Client: The target is the GST N-terminal domain of FtsZ-localized protein A from Caulobacter vibrioides: VERTLHHFPLDPASRQVRLALGEKRLPFVEMQVRYWEMPPEFTSLNPSGMPPVLVETKHQRNLVICETRAILEHIEETETEPP

My starting antibody Fv, numbered sequentially along each chain, is: VH: EVQLVESGGGLVQPGGSLRLSCAASGFDFFFYRMNWVRQAPGKGLEWVGEINIKLVLYTTHYAESVKGRFTISRDDSKNSLYLQMNSLKTEDTAVYYCARQNNLIVPGIPNLDNDAPWGQGTTVTVSS VL: DIVMTQTPLSLSVTPGQPASISCKSSQSLQDDDGDNYLNWVLQKPGQSPQRLIYEASNRDSGVPDRFSGSGSGTDFTLKISRVEAEDVGVYYCMQDFSPPTFGQGTKLEIK

A model of the two together, with the target as the first chain:
Amino acid sequence: VERTLHHFPLDPASRQVRLALGEKRLPFVEMQVRYWEMPPEFTSLNPSGMPPVLVETKHQRNLVICETRAILEHIEETETEPP
Amino acid sequence: EVQLVESGGGLVQPGGSLRLSCAASGFDFFFYRMNWVRQAPGKGLEWVGEINIKLVLYTTHYAESVKGRFTISRDDSKNSLYLQMNSLKTEDTAVYYCARQNNLIVPGIPNLDNDAPWGQGTTVTVSS
Amino acid sequence: DIVMTQTPLSLSVTPGQPASISCKSSQSLQDDDGDNYLNWVLQKPGQSPQRLIYEASNRDSGVPDRFSGSGSGTDFTLKISRVEAEDVGVYYCMQDFSPPTFGQGTKLEIK
Repeated sequence: VERTLHHFPLDPASRQVRLALGEKRLPFVEMQVRYWEMPPEFTSLNPSGMPPVLVETKHQRNLVICETRAILEHIEETETEPP
Repeated sequence: EVQLVESGGGLVQPGGSLRLSCAASGFDFFFYRMNWVRQAPGKGLEWVGEINIKLVLYTTHYAESVKGRFTISRDDSKNSLYLQMNSLKTEDTAVYYCARQNNLIVPGIPNLDNDAPWGQGTTVTVSS
Repeated sequence: DIVMTQTPLSLSVTPGQPASISCKSSQSLQDDDGDNYLNWVLQKPGQSPQRLIYEASNRDSGVPDRFSGSGSGTDFTLKISRVEAEDVGVYYCMQDFSPPTFGQGTKLEIK
């Protein structure tokens, strides 16, 4: 599974997801998003228009997870250790 | 109306180069993984390669038969897909199709794009 | 690469009769969620390919319900319950579990 996290470094919600991925030892690539510029590829998939957004690629399919709580719940379901 | 239109095919000698284009319309191009598929005369379909979306850094994959010789790129601002073909061989002679794959999953939202359109193809002939 | 093997490579069918095409993969196309990454593609004479079935059994929009797909893992089948003249062409299975590969194709003709 390949993971790409769309985030902004100073955003607290983005940091929360980065820390959760790090705690689970799940590798990922970071992509900074200038969300204030409203890039269409980001805003079209993300109702809030805000980071973070996690994209997982498996078997040639892209799973897009928006919203911090949904991302964190997904990370916990994918890897239960450490809790 | 979803459309994919390939162009840039032609006659080229072995060792030559060509650049194919695929113009897309009628859908949000930048959300879709795109493919090149070819068909040699009288033969079956052969996948050439793919390019994924910006959200996953435009990663590409190629069939072993074309690795190192072909490069797939895209320009989302022009809704265009490209195939740069270098060091062409006679076995590269084929009709080349671009094709869209439905590969985006958003949890809790049904997949509304349950089709896989193909273009009409552009012919590449590699011969001396 | 995942090798896709189709049988038969050619069918000749009387109109109104059923047809069945088998596709076997060199490894499982089923993911952890039970989804099978197997597609069926038809190329009618003089036309571009068109997908008929995705995820082994789901018909694309506009595909007649006389077409059905089944199977899982490594063994898949496309069935046409009553072949019509418009069904002539070459049928390919294609996997997208890994970088895509196609079967050899099955040519369907009318007797």

Consultant: Nothing here is measured; all structures and effects on binding are predictions.

Client: Does mutating VH phenylalanine 30 to tyrosine, VH leucine 55 to isoleucine and VL aspartate 31 to serine strengthen binding?

Consultant: Yes, predicted binding strengthens, making this the current lead. VH Ile55 keeps the backbone hydrogen bond and packing with target His6 and adds hydrophobic contact with target Leu45. VH Tyr30 stays against target Glu41 but leaves Pro40, while VL residue 31 only grazes target His59 either way. No single mutation can take the credit.

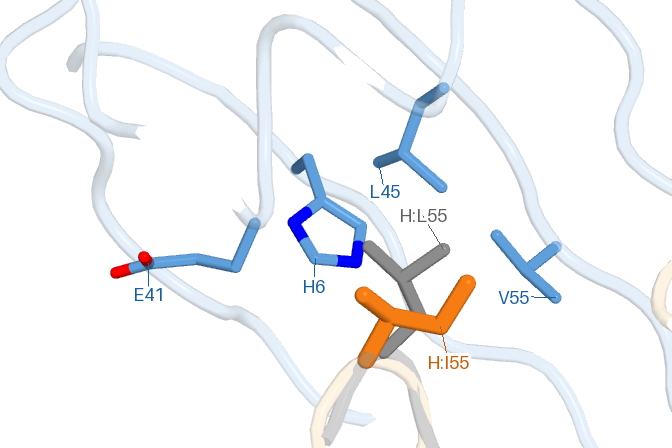
VH leucine 55 to isoleucine, with the old side chain gray, the new one orange, and target His6, Glu41, Leu45 and Val55 blue. The close-ups each come from a single predicted structure, whose polar contacts are dashed; the text counts only contacts that most of the models share.

Client: If we mutate VH arginine 33 to glutamine, do we lose affinity?

Consultant: No, we gain predicted affinity, and this becomes the current lead. Arginine packs against target Gln60 and bonds to its backbone, whereas glutamine hardly reaches it. However, VH Asn103 gains hydrogen bonds to that backbone and to target Asn62. Removing a long, charged side chain may let its neighbours settle closer.

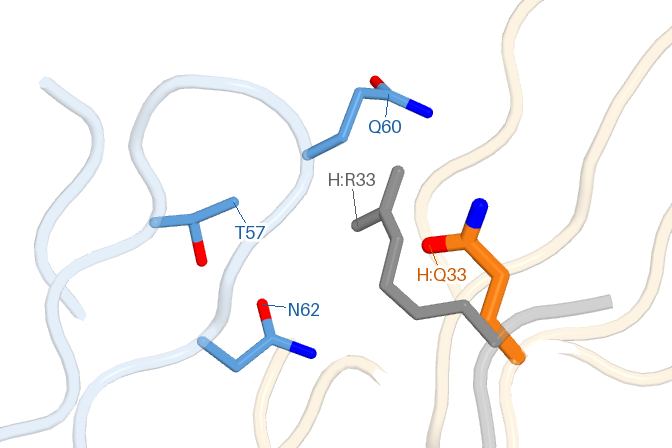
VH arginine 33 to glutamine, near target Thr57, Gln60 and Asn62.

Client: Does VL phenylalanine 97 to tyrosine make the binder stick better?

Consultant: No, modelled binding stays roughly where it was, so the current lead stands. Both rings rest against target His59. Tyrosine adds a hydrogen bond there, but VH Glu50 loses one to target Gln60, possibly offsetting it.

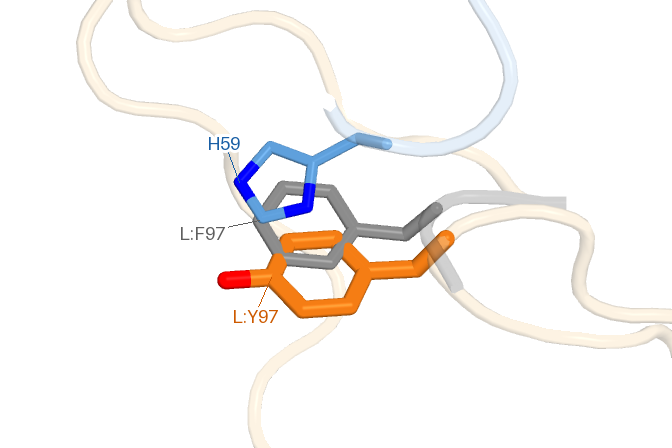
VL phenylalanine 97 to tyrosine, beside target His59.

Client: Is combining VH asparagine 103 to tyrosine, VH valine 106 to isoleucine and VL phenylalanine 97 to serine favourable or unfavourable?

Consultant: Neither; the prediction is neutral, and none is kept. VH Tyr103 retains backbone pairing with target Asn62 but trades asparagine's side-chain hydrogen bonds for packing against target Gln60. VH Ile106 reaches target Leu45, while VL Ser97 gives up the ring contact with target His59. Gains and losses may cancel.

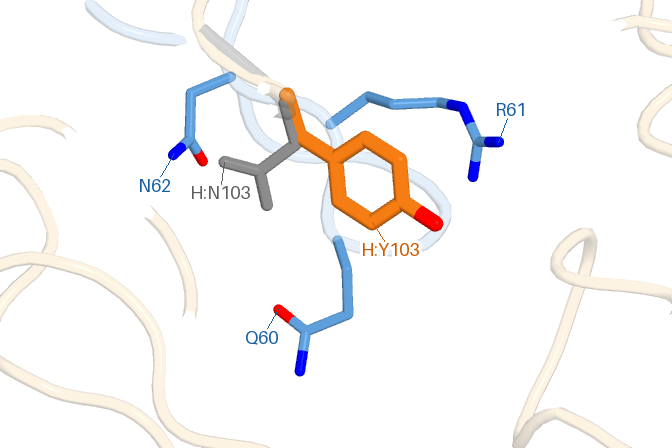
VH asparagine 103 to tyrosine, with target Gln60, Arg61 and Asn62.

Client: Is the candidate with VL tyrosine 37 to glutamine a stronger binder?

Consultant: Yes, it is predicted to be slightly stronger and becomes the current lead. Tyrosine lies against target His59 and Arg61; glutamine keeps the Arg61 contact and hydrogen-bonds to the His59 backbone. Target Arg61 also swaps its salt bridge with VL Asp96 for bridges with VL Asp35 and Glu55. A flexible amide seems to suit this polar turn.

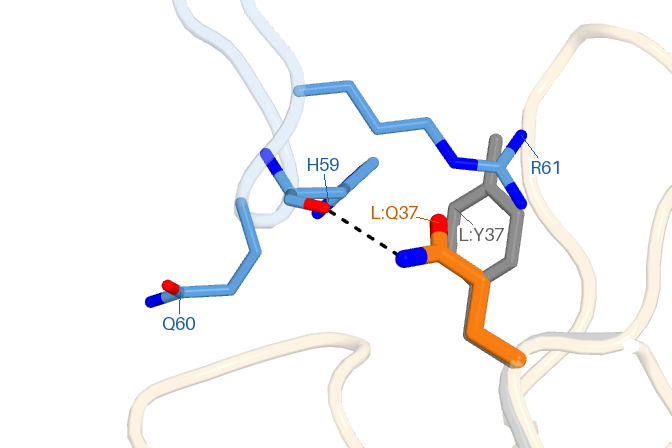
VL tyrosine 37 to glutamine, facing target His59, Gln60 and Arg61.

Client: Does VH valine 56 to glycine strengthen binding?

Consultant: No, predicted binding gets far weaker. Valine nestles against target Val55 and Asn62, whereas glycine scarcely meets the target. Neighbouring VH Ile55 also loses its backbone bond to target His6. Removing the side chain probably leaves a gap and loosens the loop.

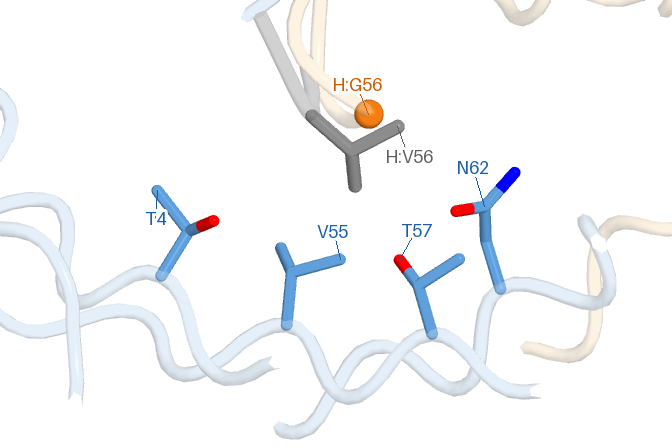
VH valine 56 to glycine, among target Thr4, Val55, Thr57 and Asn62.

Client: If we mutate VH isoleucine 55 to asparagine, VH asparagine 103 to leucine and VL aspartate 96 to serine, do we lose affinity?

Consultant: Yes, computed affinity falls sharply. The binder cannot be placed reliably, so its new contacts are unknown. In the current lead, VH Ile55 covers hydrophobic target residues, the VH Asn103 amide bonds to target Gln60 and Asn62, and VL Asp96 is peripheral. Reversing the polarity of both VH sites is a plausible but unproven cause.

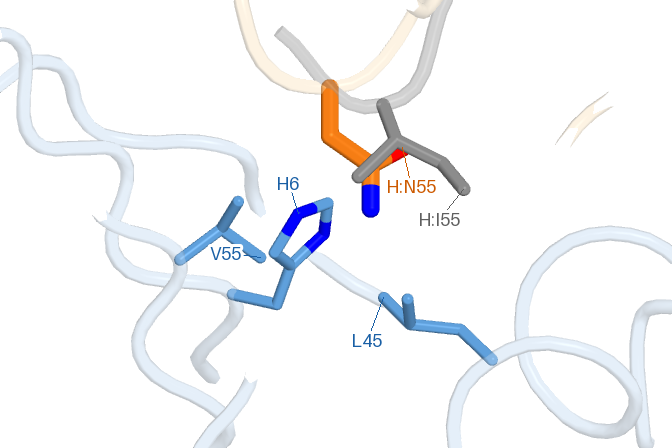
VH isoleucine 55 to asparagine, with target His6, Leu45 and Val55.

Client: Do VH isoleucine 105 to glutamine, VL glutamine 37 to threonine and VL aspartate 96 to serine make it stick better?

Consultant: No, they make predicted binding worse. VH Gln105 preserves backbone pairing with target Asn62 and Val64 but loses isoleucine's packing against Arg61. The shorter VL Thr37 hardly reaches that arginine and drops the bond to target His59, while VL residue 96 remains marginal. Poorer coverage of target Arg61 may contribute.

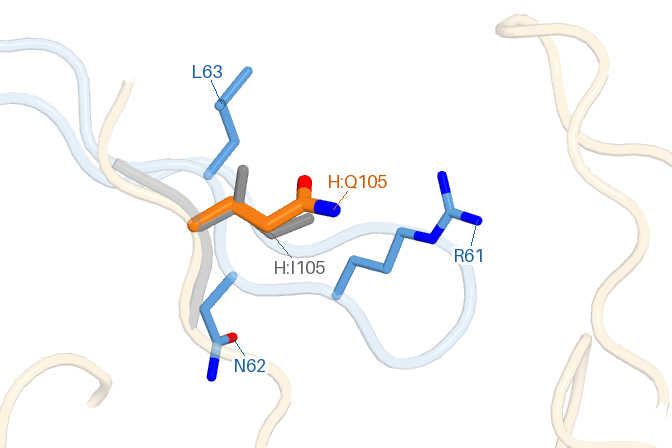
VH isoleucine 105 to glutamine, along target Arg61, Asn62 and Leu63.

Client: Is VH isoleucine 53 to leucine favourable or unfavourable?

Consultant: Neither; it looks neutral in the model, so isoleucine stays. Both side chains merely brush target Asn62, which probably leaves little for the change in branching to affect.

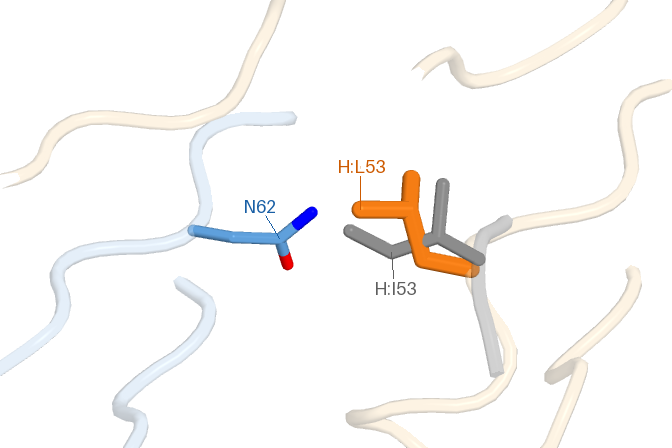
VH isoleucine 53 to leucine, near target Asn62.

Client: Is the VH valine 106 to leucine candidate a stronger binder?

Consultant: No, it is expected to bind about as well and is not adopted. Leucine keeps the contact with target Val64 and extends to Leu45, but VH Ile55 leaves target Val55 and VH Pro107 leaves target Leu63. The extra bulk seems only to redistribute packing.

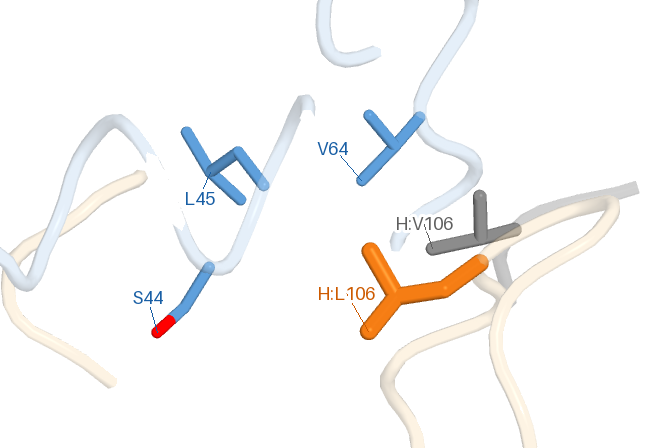
VH valine 106 to leucine, with target Ser44, Leu45 and Val64.

Client: Does reverting VH isoleucine 55 to leucine strengthen binding?

Consultant: No, predicted binding stays about the same, and isoleucine remains. Leucine loses target Leu45 but holds on to target His6 and Val55. Either hydrophobic isomer appears adequate, which cautions against crediting this position for the first candidate's gain.

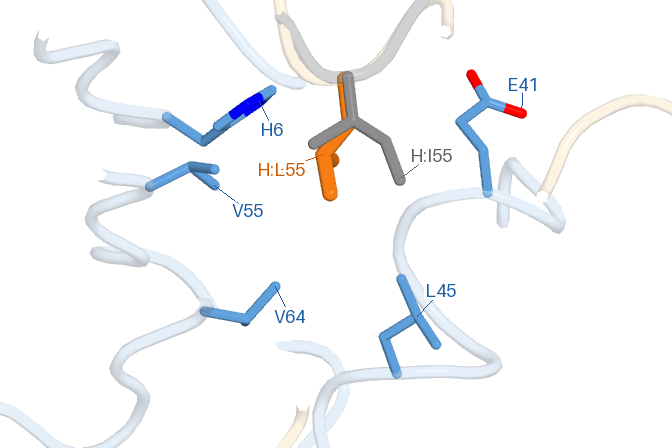
VH isoleucine 55 to leucine, among target His6, Leu45 and Val55.

Client: If we mutate VL proline 99 to threonine, do we lose affinity?

Consultant: No, modelled affinity is kept, though the current lead is unchanged. Proline only skims target Gln60 and threonine makes no lasting contact, so there appears to be little to lose.

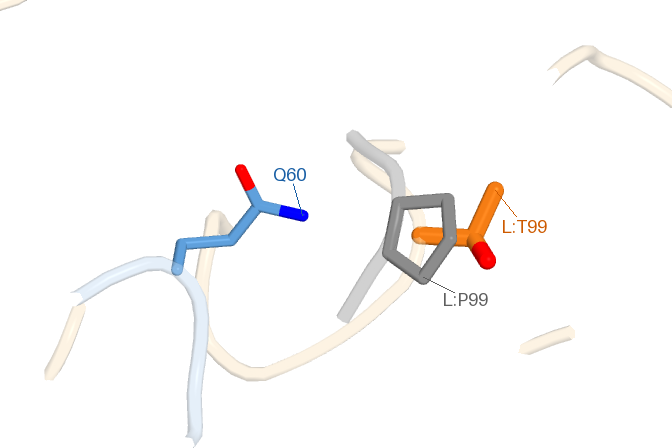
VL proline 99 to threonine, near target Gln60.

Client: Do VH lysine 54 to alanine, VH isoleucine 55 to leucine and VL glutamine 37 to tyrosine improve the binder's grip?

Consultant: No, predicted binding worsens. VH Ala54 loses lysine's packing against target Met31, VH Leu55 leaves target Val55, and VL Tyr37 replaces the bond to the target His59 backbone with packing. Since the leucine alone is neutral, the other two mutations are likelier causes.

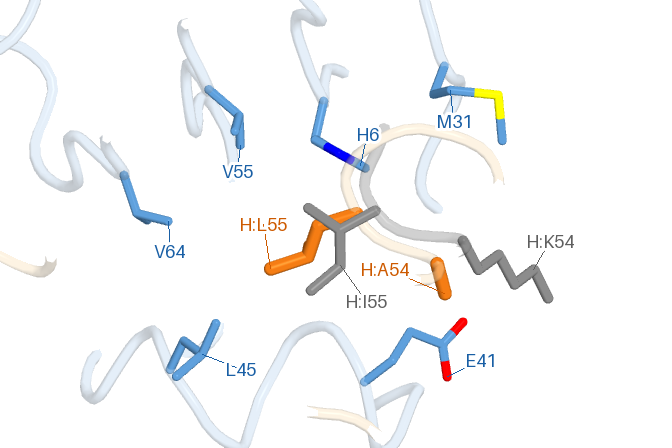
VH lysine 54 to alanine and isoleucine 55 to leucine, with target His6, Met31, Leu45 and Val55.

Client: Is VL phenylalanine 97 to asparagine favourable or unfavourable?

Consultant: Unfavourable, by prediction. Asparagine hydrogen-bonds to target His59 but loses the ring's packing, and VH Gln33 and Glu50 both lose bonds to target Gln60. The earlier candidate with serine here is neutral, albeit with other mutations, so the disturbed polar network may matter more than the missing ring.

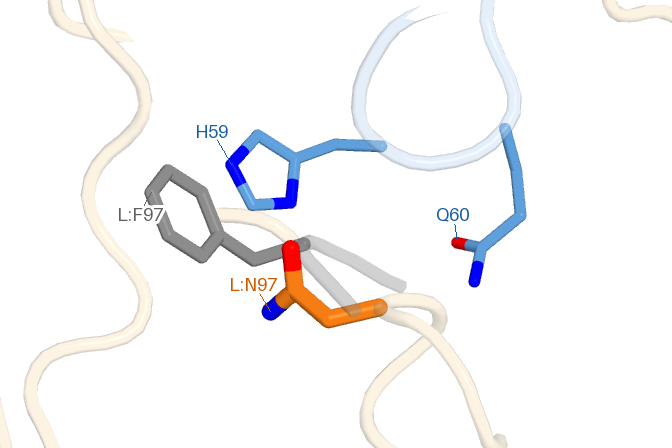
VL phenylalanine 97 to asparagine, beside target His59 and Gln60.

Client: Is a candidate with VH asparagine 52 to aspartate, VL serine 31 to aspartate and VL glutamine 37 to tyrosine stronger?

Consultant: No, it is predicted to be a weaker binder. VH Asp52 still bonds to target Asn62, VL Asp31 stays peripheral, and VL Tyr37 bonds to target Arg61 instead of the His59 backbone. These local changes explain little. Lost hydrophobic packing between VH residues 55 to 57 and target Val55 and Val29 may matter more.

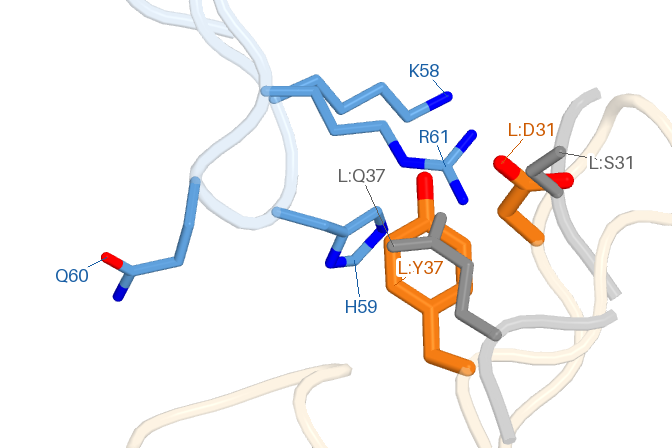
VL glutamine 37 to tyrosine and serine 31 to aspartate, with target Lys58, His59, Gln60 and Arg61.

Client: Does VH tyrosine 30 to lysine strengthen binding?

Consultant: No, computed binding is about the same, so tyrosine stays. Lysine gives up the packing against target Glu41 and forms no salt bridge despite its opposite charge. VH Phe31, Lys54 and Ile55 pick up contact with that glutamate, perhaps compensating.

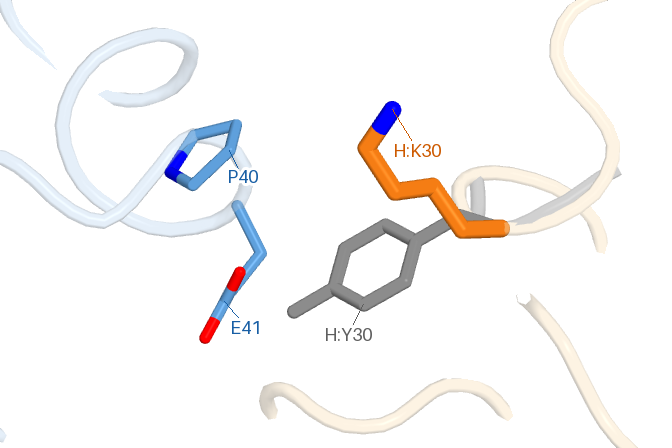
VH tyrosine 30 to lysine, near target Pro40 and Glu41.

Client: If we mutate VH glutamate 50 to threonine, VH isoleucine 55 to arginine and VH valine 56 to histidine, do we lose affinity?

Consultant: Yes, predicted affinity falls steeply, and no trustworthy bound arrangement emerges. In the current lead, VH Glu50 bonds to target Gln60, while VH Ile55 and Val56 both cover target Val55. Larger polar or charged residues probably fit that hydrophobic patch badly, although the three effects cannot be separated.

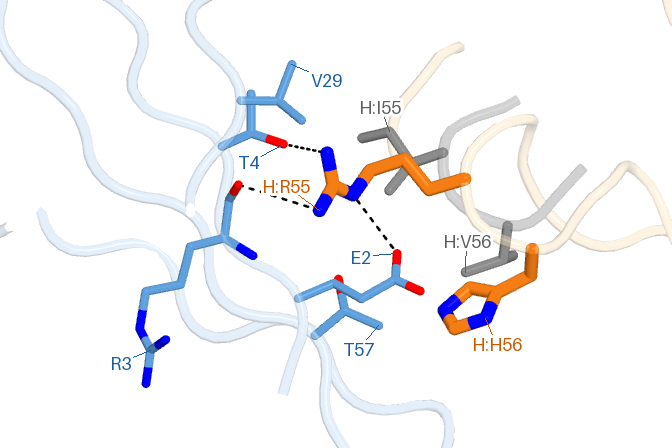
VH isoleucine 55 to arginine and valine 56 to histidine, with the old binder overlaid on the new pose near target Glu2, Arg3, Thr4, Val29 and Thr57.

Client: Does VL proline 99 to phenylalanine make it stick better?

Consultant: No, it makes modelled binding worse. Both residues only graze target Gln60, so the direct contacts do not explain it. Since threonine is tolerated, bulk is a likelier problem than losing proline.

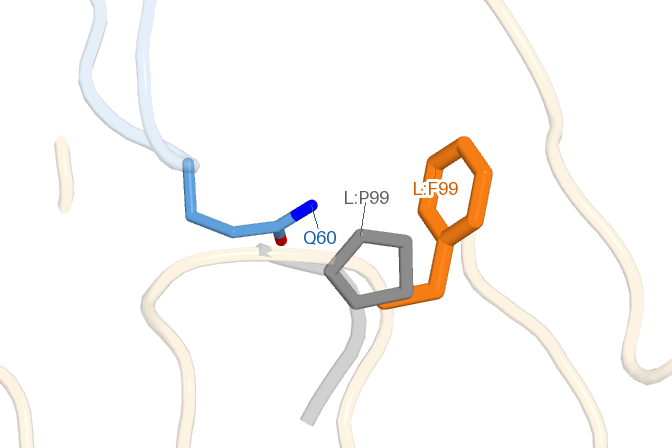
VL proline 99 to phenylalanine, near target Gln60.

Client: Which design is best overall?

Consultant: The one combining VH phenylalanine 30 to tyrosine, arginine 33 to glutamine and leucine 55 to isoleucine with VL aspartate 31 to serine and tyrosine 37 to glutamine. It is predicted to bind far better than the start, with moderate confidence in its interface.

Its sequence is: VH: EVQLVESGGGLVQPGGSLRLSCAASGFDFYFYQMNWVRQAPGKGLEWVGEINIKIVLYTTHYAESVKGRFTISRDDSKNSLYLQMNSLKTEDTAVYYCARQNNLIVPGIPNLDNDAPWGQGTTVTVSS VL: DIVMTQTPLSLSVTPGQPASISCKSSQSLQSDDGDNQLNWVLQKPGQSPQRLIYEASNRDSGVPDRFSGSGSGTDFTLKISRVEAEDVGVYYCMQDFSPPTFGQGTKLEIK

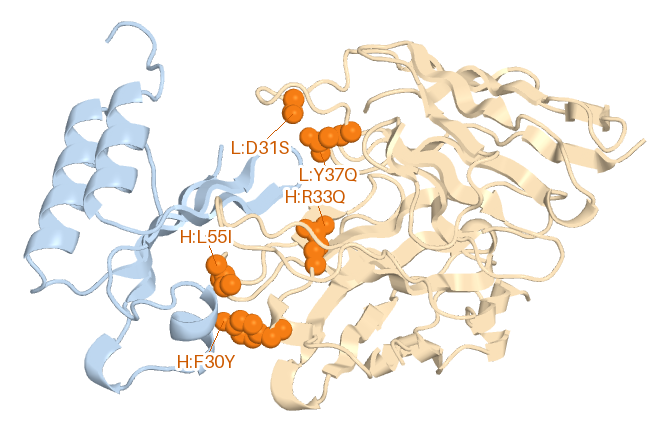
The whole final complex, with the target pale blue, the binder pale orange and side chains that differ from the start as orange spheres.

Client: What does this target want from a binder?

Consultant: The predictions favour aliphatic side chains on the target's strands: isoleucine or leucine at VH 55 against target His6 and Val55, valine at VH 56, and VH Leu57 over target Val29 and Met31. VH Asn103 and Ile105 pair their backbones with target Asn62 and Val64, while the hydrophobic VH residues 104 to 107 cover target Leu63 and Val64.

Around target Lys58 to Asn62, they favour mostly polar partners. Glutamine is preferred at VH 33 and, slightly, at VL 37. VH Glu50 and Asn52 supply hydrogen bonds, and VL Asp32, Asp35 and Glu55 meet the positive charges of target Lys58 and Arg61. Phenylalanine or tyrosine at VL 97 suits target His59.

They argue against glycine at VH 56, asparagine at VL 97 and phenylalanine at VL 99. Polar replacements at VH 55, 56 and 105 also look risky, though that evidence comes only from combined mutations.